Side-chain replacements in a minibinder against flavodoxin

The target was flavodoxin from a Clostridiaceae bacterium. The site was a largely hydrophobic helical stretch flanked by loops bearing basic residues. All structures and binding outcomes were computed, and none was measured experimentally.

Target sequence: MRSAIYYYSLEGNTQKIAEKIAEGTQRDVCRLVAQRSYPKNGLKYFFGGMDVVLKRTPKLEPLTKRPETFDLIVLATPVWADSYAPAIRSFLKEHNLSGKKIILVATTSGGDAGKCFKAMKASLGESEVVGEYTVKSPVAENEKEANAVVEKIRKRLNE

Starting binder, 64 residues: NEEEKEMAEEFDEELDELHDEGEEYWESPELRKKFEKKAKKLFSKYAKYLPDEVLDYEDNFFSN

Predicted complex (target, then binder):
């Protein structure tokens, strides 16, 4: 079964999780990169959250692999304003994931990811979500818990 | 209507300009206050064309 990991990461937490899931495997890991970056200071939180509430769809750099070619997609995002990152919105708008199995992964600084998963599922439409996993950020301060979640995801991917 | 569409487009452009300036405005407490004042002016200018959710987000960000 062909699977790939698509993620957005601003501060590296979601990136670290995506890399851990693929470590030692041949699975593709594809970072979503918005053509316009957020400020490198505290204003990233203002503009990031504002993009969420405005439902903006930033233009993405070209993908290295098209998601349509995979049977299962792991979709990983930080939780922003109780939702998912705008780059993920752009990805979902540009690509039809109908008929695929989806695993959702959310990184959060301490809050519940339930609203984020609900919003992602509403945007996925007819896809089959087969798992939802939450990882506490910063990952560097929560490594044991993060590794335990990654192991669950890796076992799910090998079924 | 057409006026509402034009105002929403102008707001988006002005927000993007504020975004581009953001890194400079975070260099000092004085510059951060300037940014806050500029942002509040922008959102106030377009308030009747913006959804409540957007206005609430702006208000809550600078209140906390």
């Amino acid at each position: 079964m062909r699977s790939a990991i698509y993620y957005y990461s601003l501060e590296g937490n979601t990136q670290k999780i995506a890399e851990k899931i693929a470590e030692g495997t041949q699975r593709d890991v594809c970072r979503l990169v918005a053509q316009r970056s957020y400020p490198k200071n505290g204003l990233k939180y203002f503009f990031g959250g504002m993009d969420v509430v405005l439902k903006r769809t930033p233009k993405l750099e070209p993908l290295t692999k098209r998601p349509e070619t995979f049977d299962l997609i792991v979709l990983a995002t930080p939780v922003w304003a109780d939702s998912y990152a705008p780059a993920i919105r752009s990805f979902l708008k540009e690509h039809n994931l109908s008929g695929k199995k989806i695993i959702l992964v959310a990184t959060t600084s301490g809050g519940d990811a339930g609203k984020c998963f609900k919003a992602m599922k509403a945007s996925l439409g007819e896809s089959e979500v087969v798992g939802e996993y939450t990882v506490k950020s910063p990952v560097a301060e929560n490594e044991k818990e993060a590794n335990a979640v990654v192991e669950k995801i890796r076992k799910r991917l090998n079924e | 209507n057409e006026e509402e569409k034009e105002m929403a487009e102008e707001f988006d452009e002005e927000l993007d300009e504020l975004h581009d300036e953001g890194e400079e405005y975070w260099e000092s407490p004085e510059l951060r206050k300037k940014f806050e004042k500029k942002a509040k002016k922008l959102f106030s200018k377009y308030a009747k064309y913006l959804p409540d959710e957007v206005l609430d987000y702006e208000d809550n960000f600078f209140s906390n």

In the starting model, binder helix 1 ran along target loop residues R36 to N41 and also reached F47, L54 and R56. Helices 2 and 3 covered target L43, F46, M50 and V53. Each mutant was made from, and compared with, the best design so far, called the incumbent. Replacements always refer to the binder.

1. E23D+E58A gave a probable gain in predicted affinity and became the incumbent. In helix 1, the shorter D23 kept the hydrogen bond to the target's K40 backbone and bonded to N41 through its side chain rather than its backbone. In helix 3, A58 only grazed target F46, where glutamate had rested. Removing a charge from beside that ring may have helped, but neither replacement was tested alone.

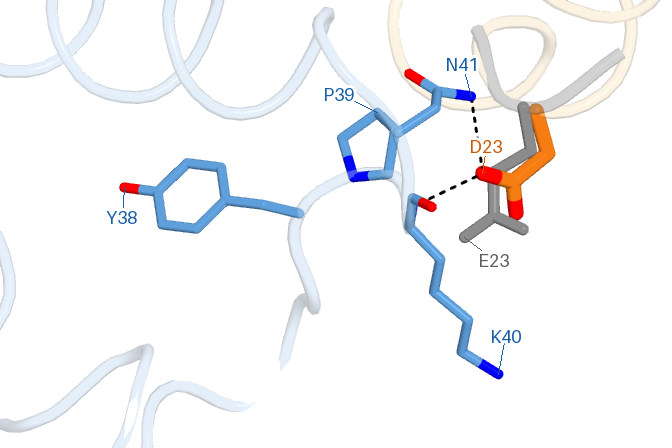
E23D beside target P39, K40 and N41, with the old side chain gray, the new one orange and target residues blue. Only one of the repeated predictions is pictured each time, with dashes for its possible hydrogen bonds; the text counts only contacts that most of the models share.

2. Following D12H+H19N, both in helix 1, the modelled complex showed improved binding, and both were kept. D12 had by then almost lost touch with target R56, whereas H12 hydrogen-bonded to it and lay against L54. N19 made less extensive contact than histidine but still met target F47 and bonded to the S37 backbone. The longer reach at position 12 was a plausible contributor.

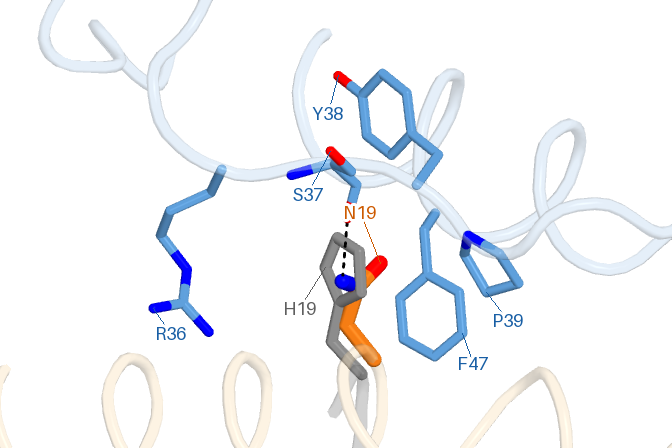
H19N with target R36, S37, Y38, P39 and F47.

3. K34E+F35Y, in helix 2, was predicted to bind more tightly than the incumbent and replaced it. Position 34 had no lasting target contact in either form. Y35 stayed against target L43 and F47 but left F46, while binder A58 settled against F46 and N19 against P39. These small shifts did not clearly explain the gain.

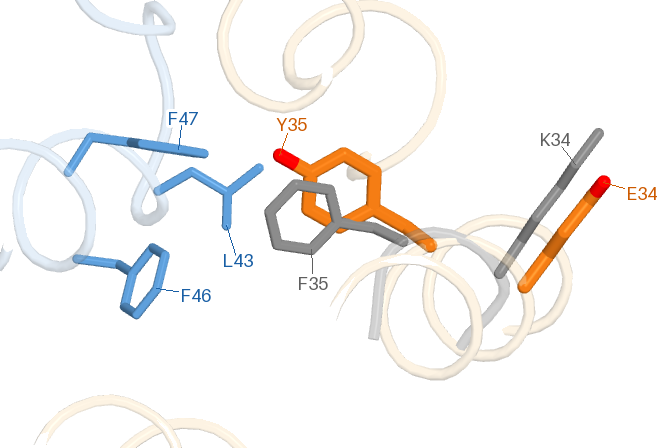
K34E+F35Y with target L43, F46 and F47.

4. After D23K+E53L, the binder was predicted to hold the target far more loosely, and the mutant was discarded. No reliable bound arrangement emerged, so its contacts were unknown. D23 had bonded to the target's K40 backbone, and E53, in helix 3, had touched V53. Lysine cannot accept that hydrogen bond and may have been repelled by K40.

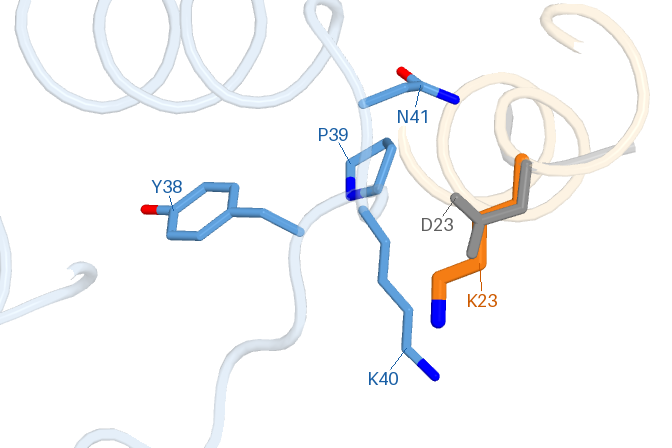
D23K overlaid on the earlier design's pose, near target P39, K40 and N41.

5. F43N+F62Y was a large predicted setback and was not kept. In helix 2, F43 had covered target F46 and M50, but the small, polar N43 made no stable contact. Y62, in helix 3, met F46 as phenylalanine had. The lost hydrophobic cover was the likelier cause.

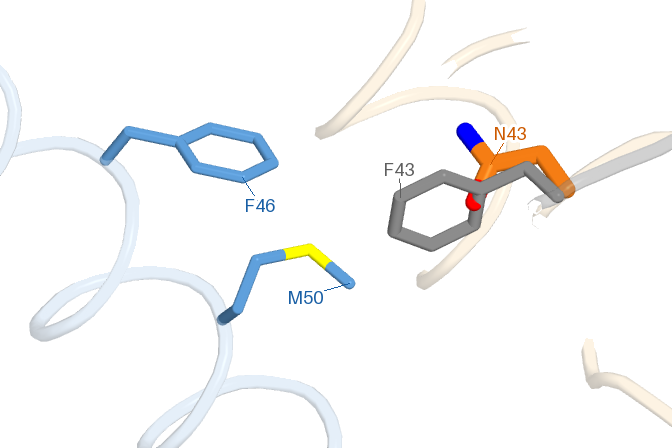
F43N with target F46 and M50.

6. With E53I+F61P, predicted binding fell sharply, and the incumbent stood. The mutant could not be placed on the target with confidence. E53 had lain against target V53, and F61 against F46. Proline removed an aromatic ring and probably disturbed helix 3, although I53 could also have contributed.

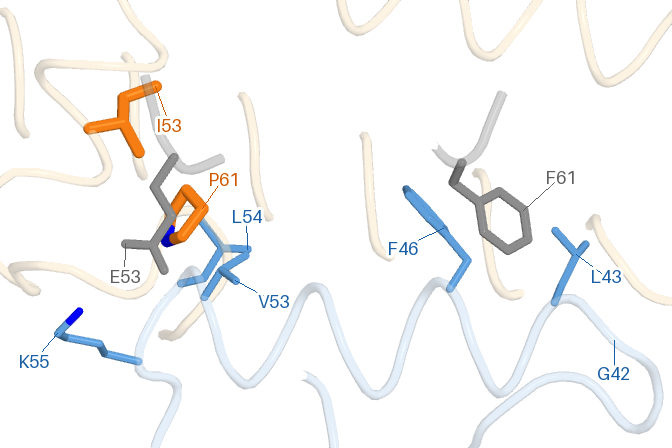
E53I+F61P overlaid on the earlier design's pose, near target F46 and V53.

7. N19R+F61Y brought a probable loss in predicted affinity and was set aside. R19 formed a salt bridge with target D51, but gave up asparagine's hydrogen bond to R36 and placed a positive charge near R36 and R56. Because Y61 preserved the F46 contact, repulsion was the more evident explanation.

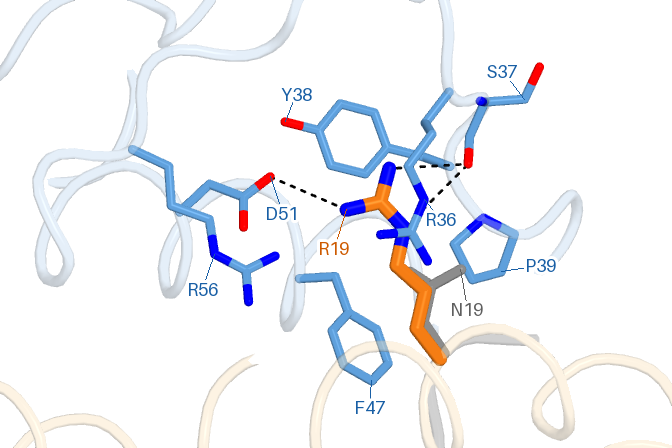
N19R among target R36, F47, D51 and R56.

8. Following H12E+F43A, the computed complex showed impaired binding, so neither was retained. E12 kept histidine's contacts with target L54 and R56 and formed a salt bridge with the latter. A43 no longer reached F46 or M50. The new ion pair apparently could not make up for the missing ring.

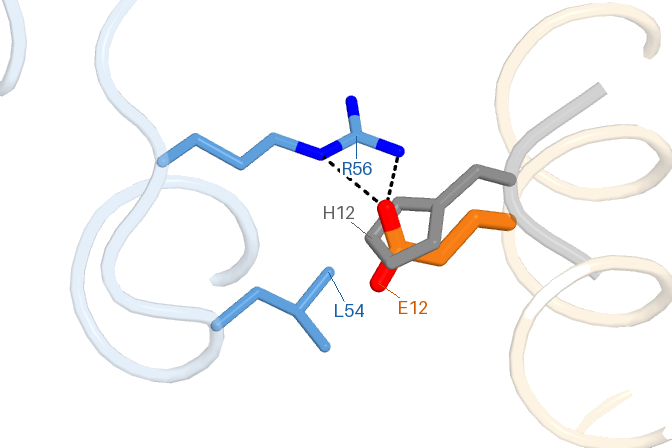
H12E with target L54 and R56.

9. E10K+Y57F was predicted to bind about as tightly as the incumbent, which stayed. Position 10, in helix 1, remained clear of the target. In helix 3, F57 lost tyrosine's hydrogen bonds to the target's Y45 and F46 backbone but still lay against F46, G49, M50 and V53. The ring therefore seemed to matter more than its hydroxyl.

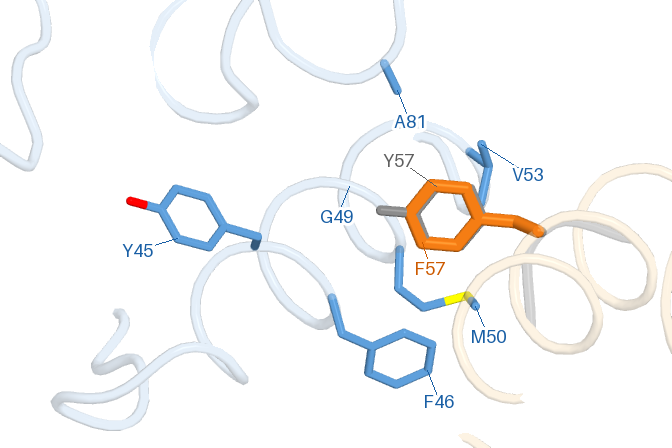
Y57F against target Y45, F46, G49, M50 and V53.

10. After L15Y+D23S, the modelled hold on the target was about the same, and the mutant was not adopted. In helix 1, L15 had touched only target F47. Y15 also reached M50, L54 and R56 and hydrogen-bonded to D51 and the F47 backbone. S23 lost the K40 backbone bond and scarcely reached the loop, so a gain and a loss may have cancelled.

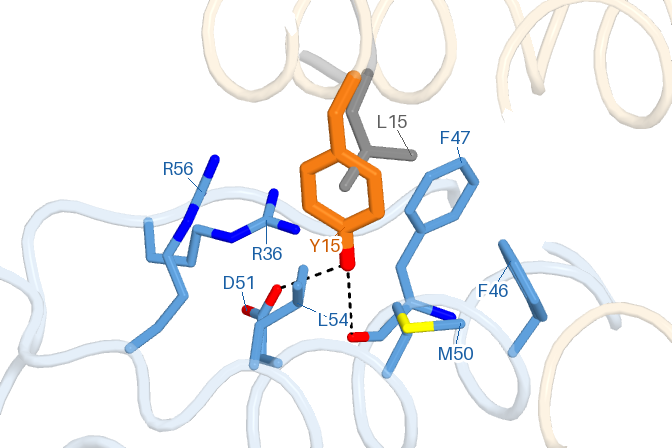
L15Y with target F47, M50, D51, L54 and R56.

11. E53D+A58Q was a neutral change in the prediction and was not carried forward. D53 still touched target V53, Q58 still touched F46, and binder F62 additionally met L43. Both helix 3 positions appeared to tolerate these polar side chains.

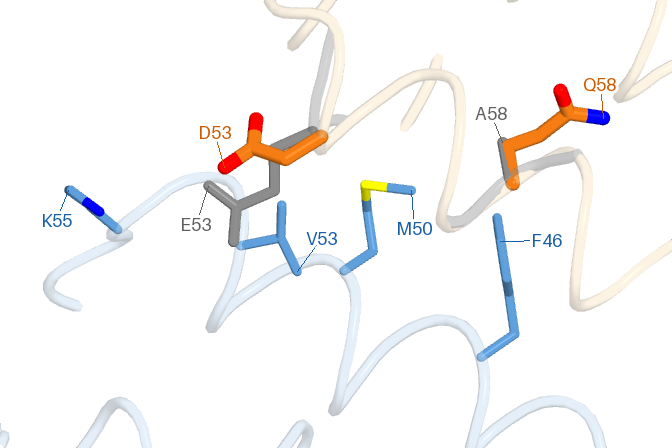
E53D+A58Q with target F46, M50, V53 and K55.

12. With F11W+H12W, predicted binding went down, and the pair was rejected. Both helix 1 tryptophans kept contact with target L54, but W12 rested on R56 without histidine's hydrogen bond, and binder L15 lost F47. The added bulk reached no new partner and may have displaced the helix.

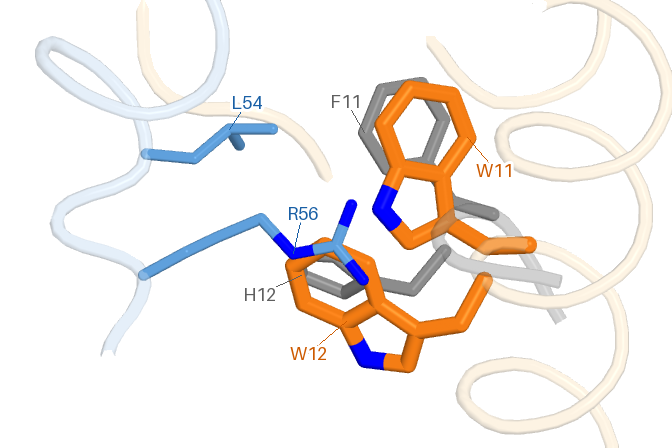
F11W+H12W with target L54 and R56.

13. N19I+W26F gave a probable drop in predicted affinity and was left out. I19 still met target P39 and F47, but its nonpolar side chain lost the bonds to R36 and the S37 backbone. In helix 1, the smaller F26 kept target N41 but lost L43, and binder F43 and A58 left F46. Either replacement could have been responsible.

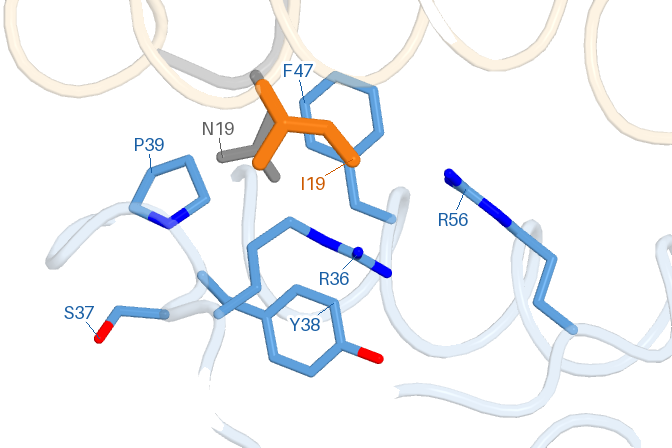
N19I with target R36, S37, P39 and F47.

14. Following G22L+F62W, the modelled complex showed greatly impaired binding, and the incumbent remained. In helix 1, the G22 backbone had hydrogen-bonded to target N41. L22 lost this bond while contacting P39, N41, L43 and F47, and neighbouring D23 lost its hold on P39 and K40. W62 kept F46 and added L43. Leucine may have wedged the helix away from the loop.

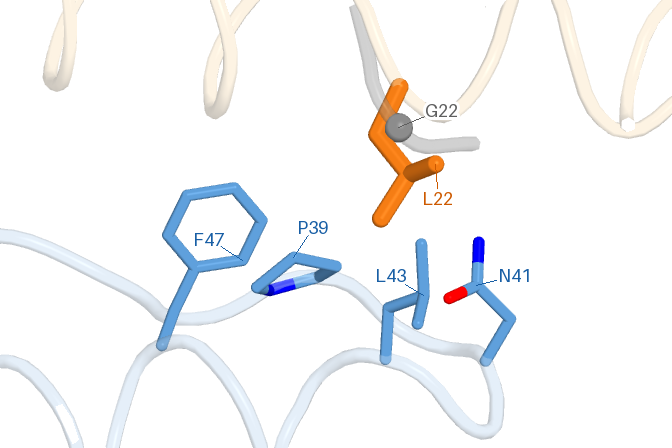
G22L with target P39, N41, L43 and F47.

15. L15V+D16S was predicted to bind far less tightly and was abandoned. No dependable complex was obtained. L15 had contacted target F47, and D16, beside it in helix 1, had formed a salt bridge with R56. Shortening both side chains could have removed these anchors, and both new residues favor helices less than leucine does.

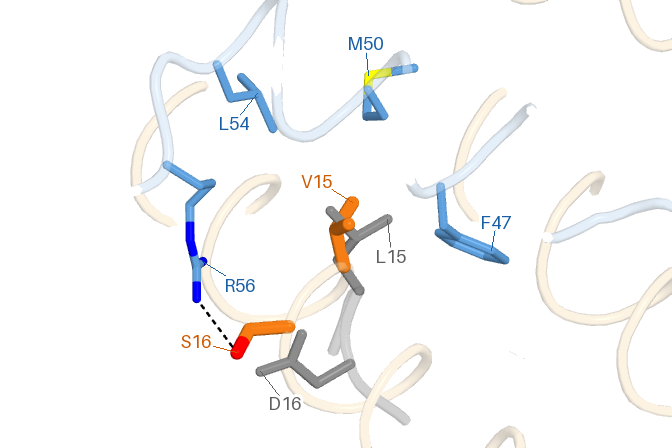
L15V+D16S with target F47, M50, L54 and R56.

16. After F11G+F43M, the predicted hold was much looser, and the mutant was dropped. G11 lost phenylalanine's contact with target L54, while M43 still met F46 and M50. Binder Y57 also came away from M50 and V53. Glycine probably left a gap and weakened helix 1, although a cost from methionine was not excluded.

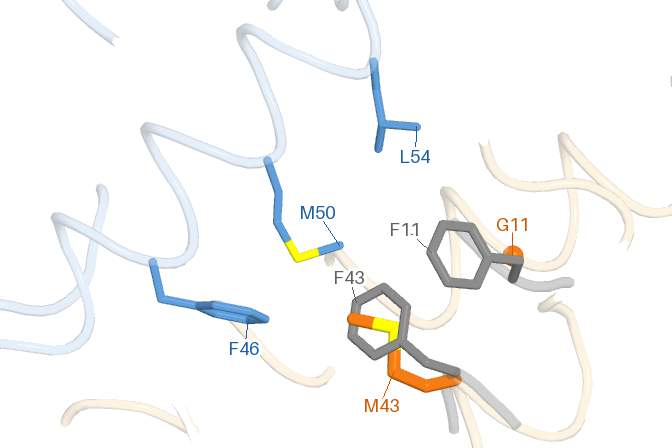
F11G+F43M with target F46, M50 and L54.

The best design was mutant 3, which carried D12H+H19N+E23D+K34E+F35Y+E58A. It was predicted to bind far better than the start, with a confidently modelled interface.

Final sequence: NEEEKEMAEEFHEELDELNDEGDEYWESPELRKEYEKKAKKLFSKYAKYLPDEVLDYADNFFSN

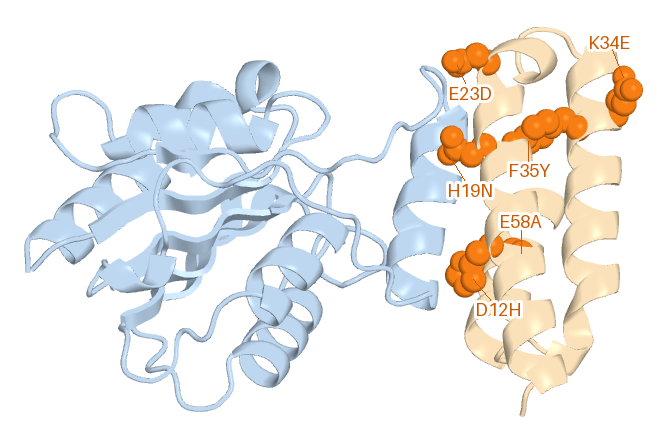
The final complex, with the target pale blue, the binder pale orange and side chains that differ from the start as orange spheres.

The predictions favored broad hydrophobic cover of the target's helical face, although paired replacements left each position's share uncertain. Binder F11 covered target L54, L15 and L18 met F47, W26 and Y35 covered L43, and F43, V54, Y57, F61 and F62 spread over F46, M50 and V53. Every mutant lacking F43 fared worse, whereas position 57 accepted either phenylalanine or tyrosine.

At the basic loops, the predictions favored compact polar or acidic side chains: binder H12 and D16 at target R56, N19 at R36 and S37, and D23 at K40, with glycine at 22 allowing a close approach. They argued against positive charge at 19 or 23, bulk at 22, paired tryptophans at 11 and 12, proline in helix 3, and trimming the hydrophobic side chains at 11, 15 or 43.